User: The target is a DUF2218 domain-containing protein from Pseudomonas. Where does this minibinder sit on it?

Target sequence: MTISTARITTATPSRYITRLCKHWGHKFEVTFDEQKGLIQFPAGTCQLEAQDGVLLAKIEFPSEDLEKMEEVVADHLQRMGSGEALIIEWARA

Starting binder: SRAARLLSRFLMKNGWRLMNPRAARRAFRRFYPEFRRDGMSRREARRAFREAVDEYFYMVHPMP

This is the structural model for those sequences.
Amino acid sequence: MTISTARITTATPSRYITRLCKHWGHKFEVTFDEQKGLIQFPAGTCQLEAQDGVLLAKIEFPSEDLEKMEEVVADHLQRMGSGEALIIEWARA
Amino acid sequence: SRAARLLSRFLMKNGWRLMNPRAARRAFRRFYPEFRRDGMSRREARRAFREAVDEYFYMVHPMP
């Protein structure tokens, strides 16, 4: 299992958490509130945390899946923002 | 379950190909023995397989 993180500047981090967790909660085990979210996929996890002006994203997957899941999570976040352009840069742990 | 773990790994690498129905039928046949080993009937295995594929596409495709 390998960890990748992104620190994303946004005025509305809780909105992303809520929308993303509601979306994936239809099919996956998800727990969330306005401050934090945890999405449990079959192969790994996505954790989200709201801070002042920042959304923190942390994914943990097998190393062979990590690049794909970075793209998947980033694509979903971009679409949840209703036109807000996010800068999403992943850092491997 | 073992069948679920094996199928999940397969989908991460090959799931996009399963938009093709023929590819999906071939994949079901490949994983059917694993579902049987988990004690599933053919009908149960087909439902579990279809659900796993649906979950995969739900994971990778954003809502419009």

Model: Every structure and binding effect here is computed rather than measured. The site is largely helical, with hydrophobic target residues (W24, F28, F41, M69, V72, M80) alongside histidines and charged side chains. The binder meets it with helix 1, helix 3 and the C-terminal loop.

User: True or false: relative to the start, E55→A + M63→P would favor binding.

Model: True, by a large predicted margin, making this the current lead. In helix 3, A55 keeps the contact with target F28 without placing a charge beside the ring. In the loop, P63 still touches target H23, adding contact with M80 and a backbone hydrogen bond to R79. Binder P62 also reaches target D75. Proline may steady the loop, but neither mutation can be credited alone.

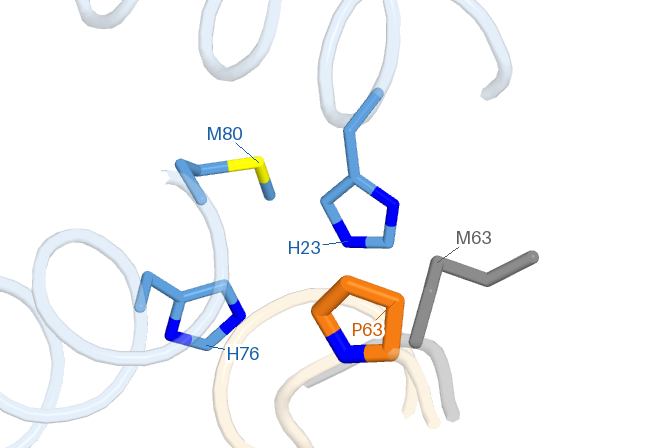
M63→P near target H23, H76 and M80, with the old side chain gray, the new one orange and target residues blue. These views use one predicted model apiece and draw its polar contacts as dashes; the text follows the consensus of the predictions, so the two can differ.

User: Claim: S8→Q + M12→F improves on the current lead. Agree or disagree?

Model: Disagree; predicted binding is far worse. In helix 1, Q8 rests against target P42, which serine only grazes, and F12 keeps methionine's contacts with target A43, D65 and M69. However, binder Y56 loses its hydrogen bond and packing with target K68, perhaps because the added bulk shifts the fit.

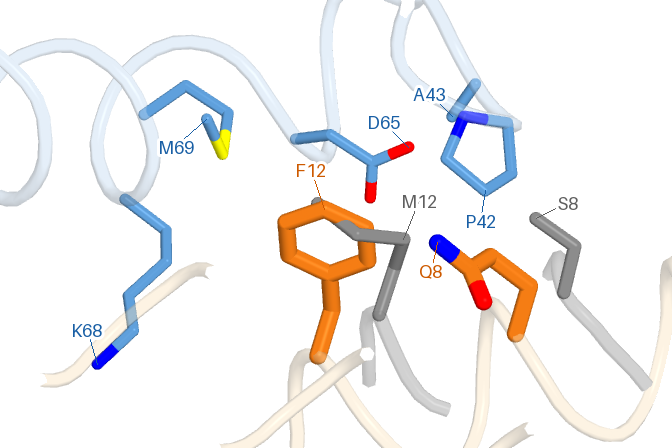
S8→Q + M12→F beside target P42, A43, D65, K68 and M69.

User: Is P62→K neutral for binding?

Model: No, it is predicted to be very detrimental. This loop proline lies against target D75, H76 and R79. Lysine keeps only R79, whose positive charge probably repels its own.

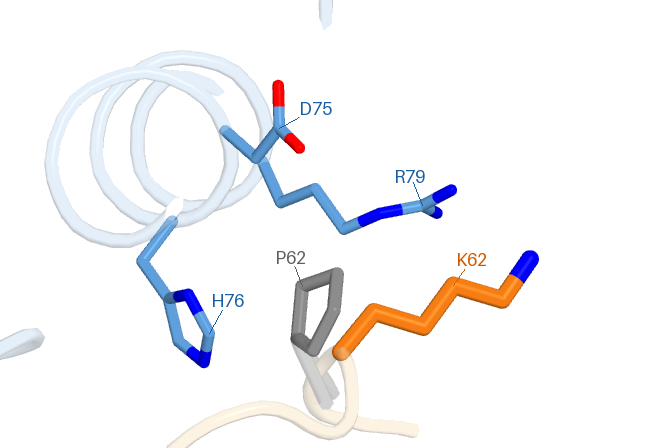
P62→K beside target D75, H76 and R79.

User: Would P62→S make the binder better?

Model: Probably not; it looks worse in the prediction. Serine also loses target D75 and H76 while keeping R79. Since it is uncharged, proline's shape or rigidity seems to matter in itself.

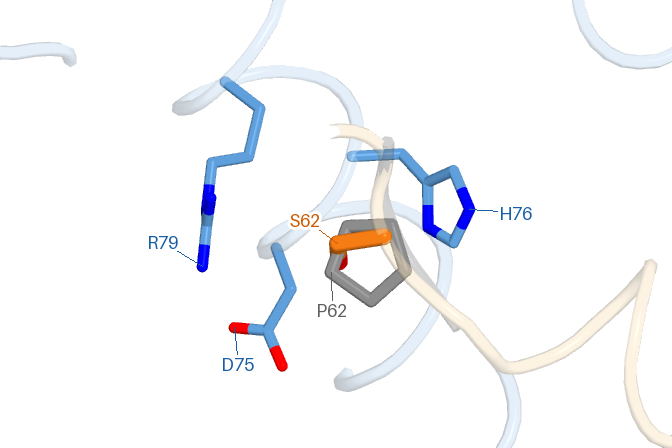
P62→S beside target D75, H76 and R79.

User: Does Y58→A bring stronger predicted binding than the current lead's?

Model: No, modelled binding weakens sharply. From helix 3, tyrosine hydrogen-bonds to the target's H23 backbone and nestles against H23, W24, H26 and K27. Alanine touches target K27 and F28 and makes a backbone hydrogen bond to W24, but likely cannot fill the ring's space. Binder Y56, P62 and P63 lose contacts too.

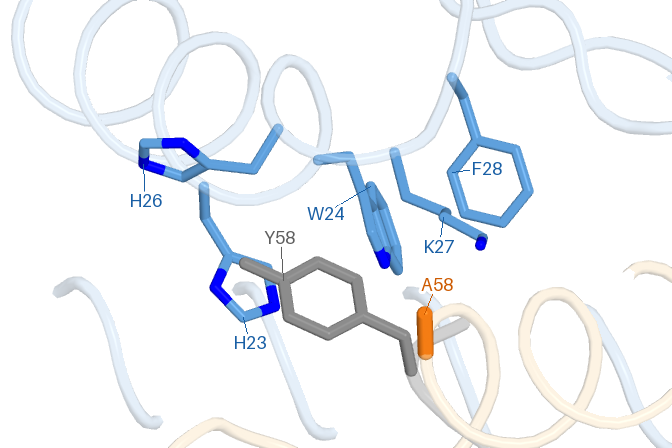
Y58→A among target H23, W24, H26, K27 and F28.

User: Does M12→G reduce the predicted affinity?

Model: Yes, computed affinity falls greatly. Methionine lies against target A43, D65 and M69, whereas glycine only brushes D65 and K68. Binder P62 also loses target D75. Glycine offers no side chain to bury and may loosen helix 1.

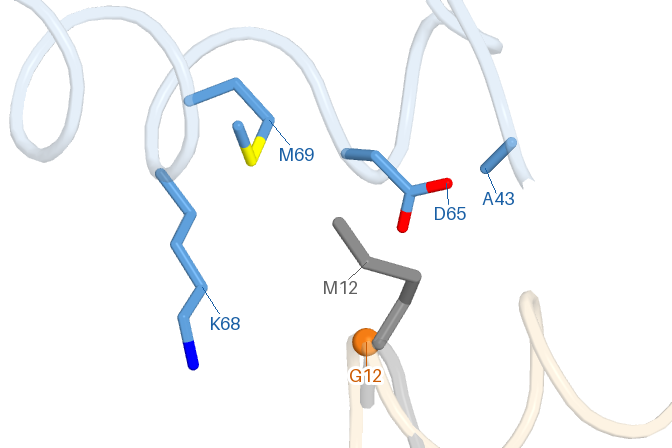
M12→G near target A43, D65, K68 and M69.

User: True or false: Y58→D would favor binding.

Model: False; it is predicted to disfavor binding strongly. The complex cannot be modelled reliably, so the new contacts are unknown. A short, charged aspartate is presumably a poor substitute for a ring lying against target H23 and W24.

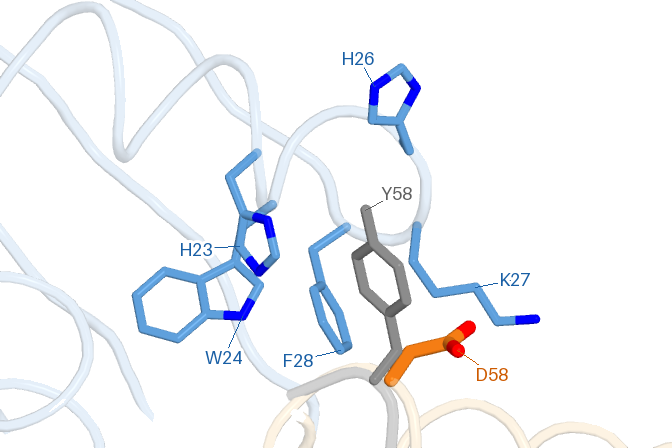
Y58→D with target H23, W24, H26, K27 and F28.

User: Claim: M12→H + V60→G beats the current lead. Agree or disagree?

Model: Disagree; expected binding is far worse, with no dependable placement on the target. The mutations replace the methionine against target A43, D65 and M69, and the helix 3 valine against target V72. Either loss of hydrophobic contact could be responsible.

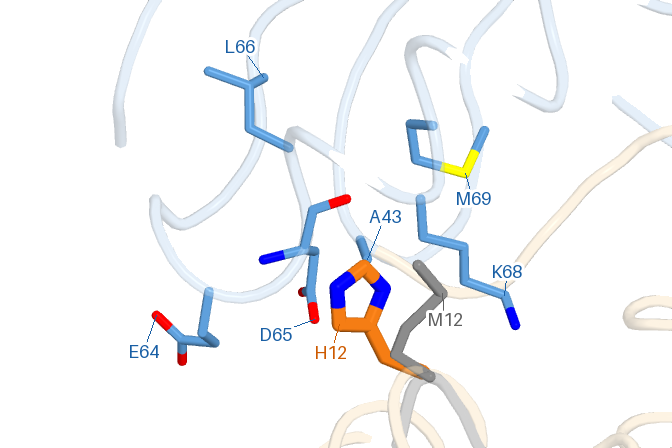
M12→H, laid onto the earlier design's pose, near target A43, D65, K68 and M69.

User: Is S8→I a neutral change?

Model: No, it is predicted to be beneficial, and this design becomes the current lead. Serine hardly reaches target P42 and A43, while isoleucine settles against both. A larger nonpolar side chain plausibly suits this nonpolar stretch of target loop.

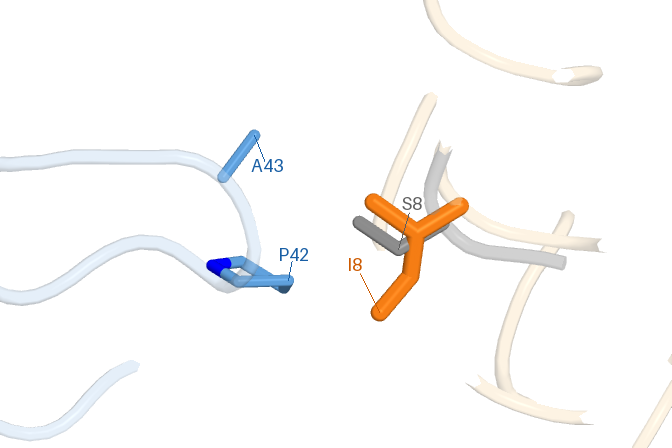
S8→I beside target P42 and A43.

User: Would P63→Y improve the binder?

Model: Probably not; the prediction is far worse. Tyrosine keeps target H23 but loses M80 and the backbone hydrogen bond to R79. This suggests proline shapes the loop for those contacts in a way extra bulk cannot replace.

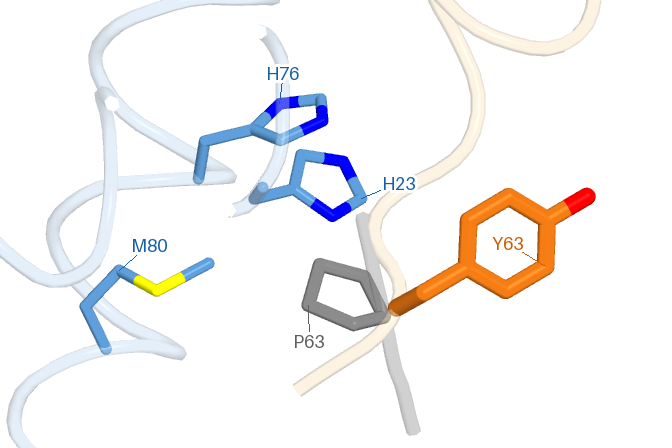
P63→Y near target H23, H76 and M80.

User: Does R9→K strengthen predicted binding?

Model: No; computed binding about matches the current lead, so R9 stays. In that design, this helix 1 arginine forms a salt bridge with target D65, while lysine finds no lasting partner. The bridge apparently contributes little.

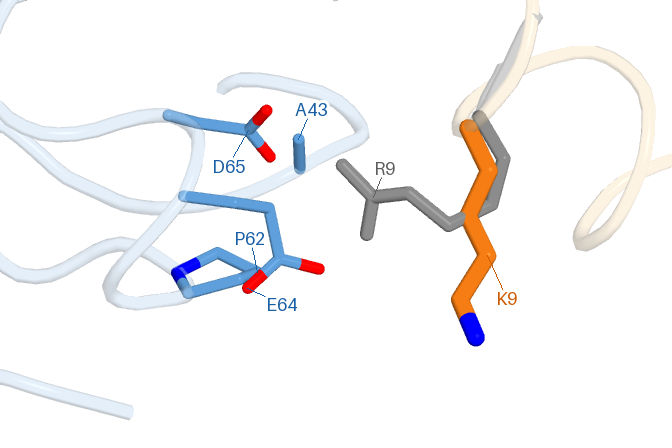
R9→K near target A43, E64 and D65.

User: Does M12→R lower the expected affinity?

Model: Yes, predicted affinity drops steeply, and no trustworthy bound arrangement emerges. Although target D65 could pair with a positive charge, methionine also touches target A43 and M69, nonpolar neighbors that probably suit arginine poorly.

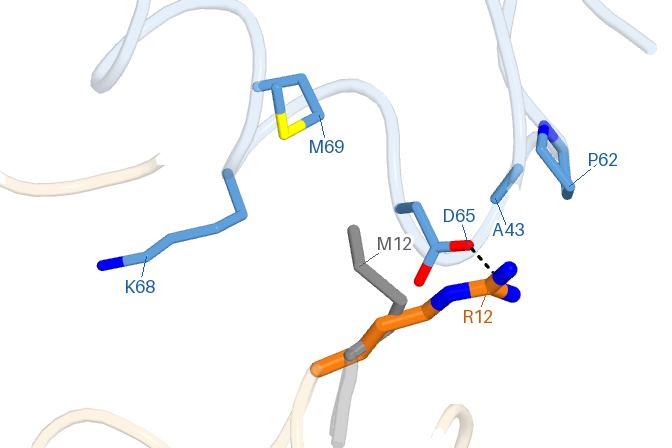
M12→R with target A43, D65, K68 and M69.

User: True or false: M59→L would favor binding.

Model: False; the prediction is much worse. In helix 3, M59 fits against target F28, F41 and M69, and its backbone hydrogen-bonds to target W24 and H76. The leucine design's placement is too uncertain to read contacts from. Leucine is also hydrophobic, so the pocket may need methionine's flexible, unbranched shape.

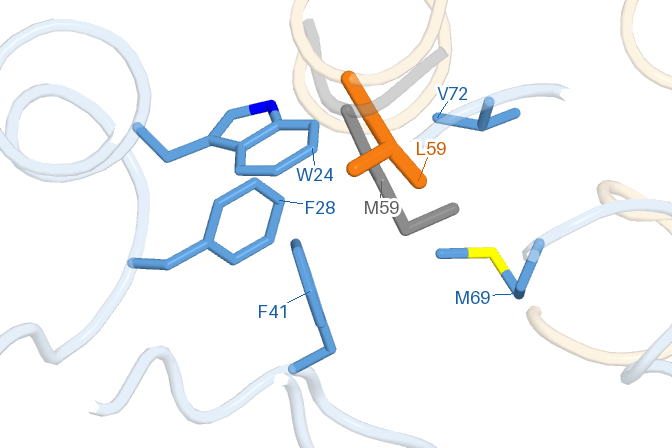
M59→L among target W24, F28, F41, M69 and V72.

User: Claim: M12→F + Y58→S gives a better binder. Agree or disagree?

Model: Disagree; it is predicted to bind far worse. F12 trades target A43 for K68. S58 gives up target H23 and H26, touching K27 and F28 and hydrogen-bonding through its backbone to W24. Binder I8 leaves target P42 and A43, and binder Y56 loses its hydrogen bond to target K68. New salt bridges, from binder R9 and D54 to target E64 and K27 respectively, apparently cannot compensate.

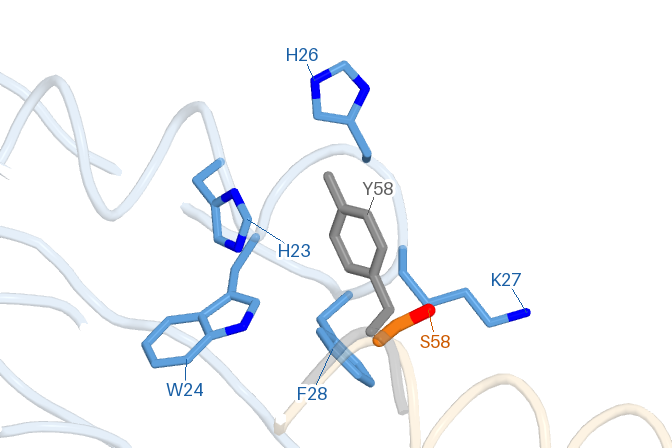
Y58→S among target H23, W24, H26, K27 and F28.

User: Is Y58→A neutral now that the current lead carries I8?

Model: No, it is again predicted to be very detrimental, this time without a reliable model of the complex. The helix 1 contacts from I8 seem unable to offset losing tyrosine's hold on target H23, W24, H26 and K27.

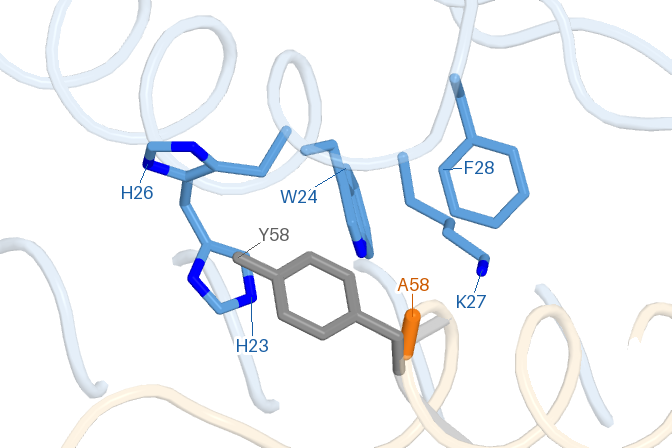
Y58→A with target H23, W24, H26, K27 and F28.

User: Would Y58→N + M59→Q make the binder better?

Model: Probably not; modelled binding looks far worse, and where the binder sits is unclear. Polar amides replace the ring against target H23 and W24 and the methionine against target F28, F41 and M69. Lost hydrophobic packing is a likely cause, though each mutation's share is unknown.

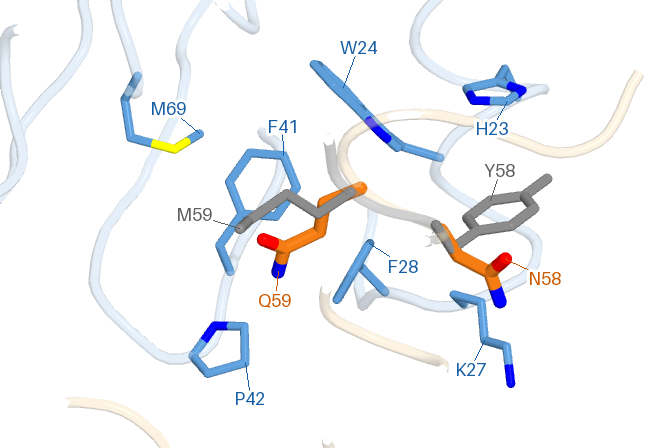
Y58→N + M59→Q, laid onto the earlier design's pose, near target H23, W24, F28, F41 and M69.

User: Does W16→D bring stronger predicted binding?

Model: Yes, computed binding is stronger, and this design becomes the current lead. The helix 1 tryptophan has no consistent target contact, whereas aspartate forms a salt bridge with target K68. That charge pairing probably explains the gain.

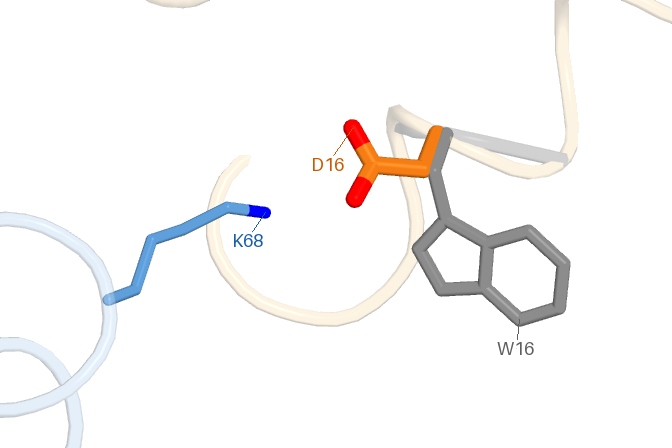
W16→D beside target K68.

User: Which design is best overall?

Model: The one carrying S8→I + W16→D + E55→A + M63→P. It is predicted to bind far better than the start, and its interface is modelled with confidence.

Its sequence: SRAARLLIRFLMKNGDRLMNPRAARRAFRRFYPEFRRDGMSRREARRAFREAVDAYFYMVHPPP

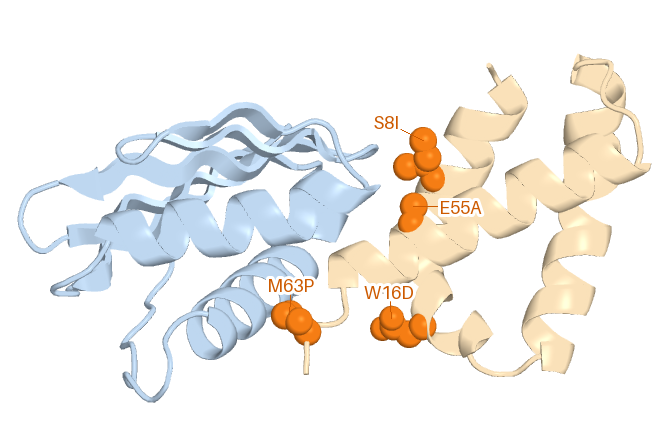
The whole final complex, with the target pale blue, the binder pale orange and side chains that differ from the start as orange spheres.

User: What does this target want from a binder?

Model: The predictions favor three binder anchors: aromatic Y58 against target H23 and W24, flexible M59 against target F28, F41 and M69, and M12 against target A43, D65 and M69. They also favor prolines at binder positions 62 and 63, along the target helix from D75 to M80.

Around these, they favor nonpolar I8 against target P42 and A43, and acidic D16 facing target K68. Binder A55, Y56 and V60 touch target F28, K68 and V72 respectively, though no design isolates their roles. Position 9 tolerates lysine as well as arginine.

The predictions argue against shrinking the anchors, giving them a charge or replacing either proline. At position 59, even another hydrophobic side chain, leucine, is disfavored.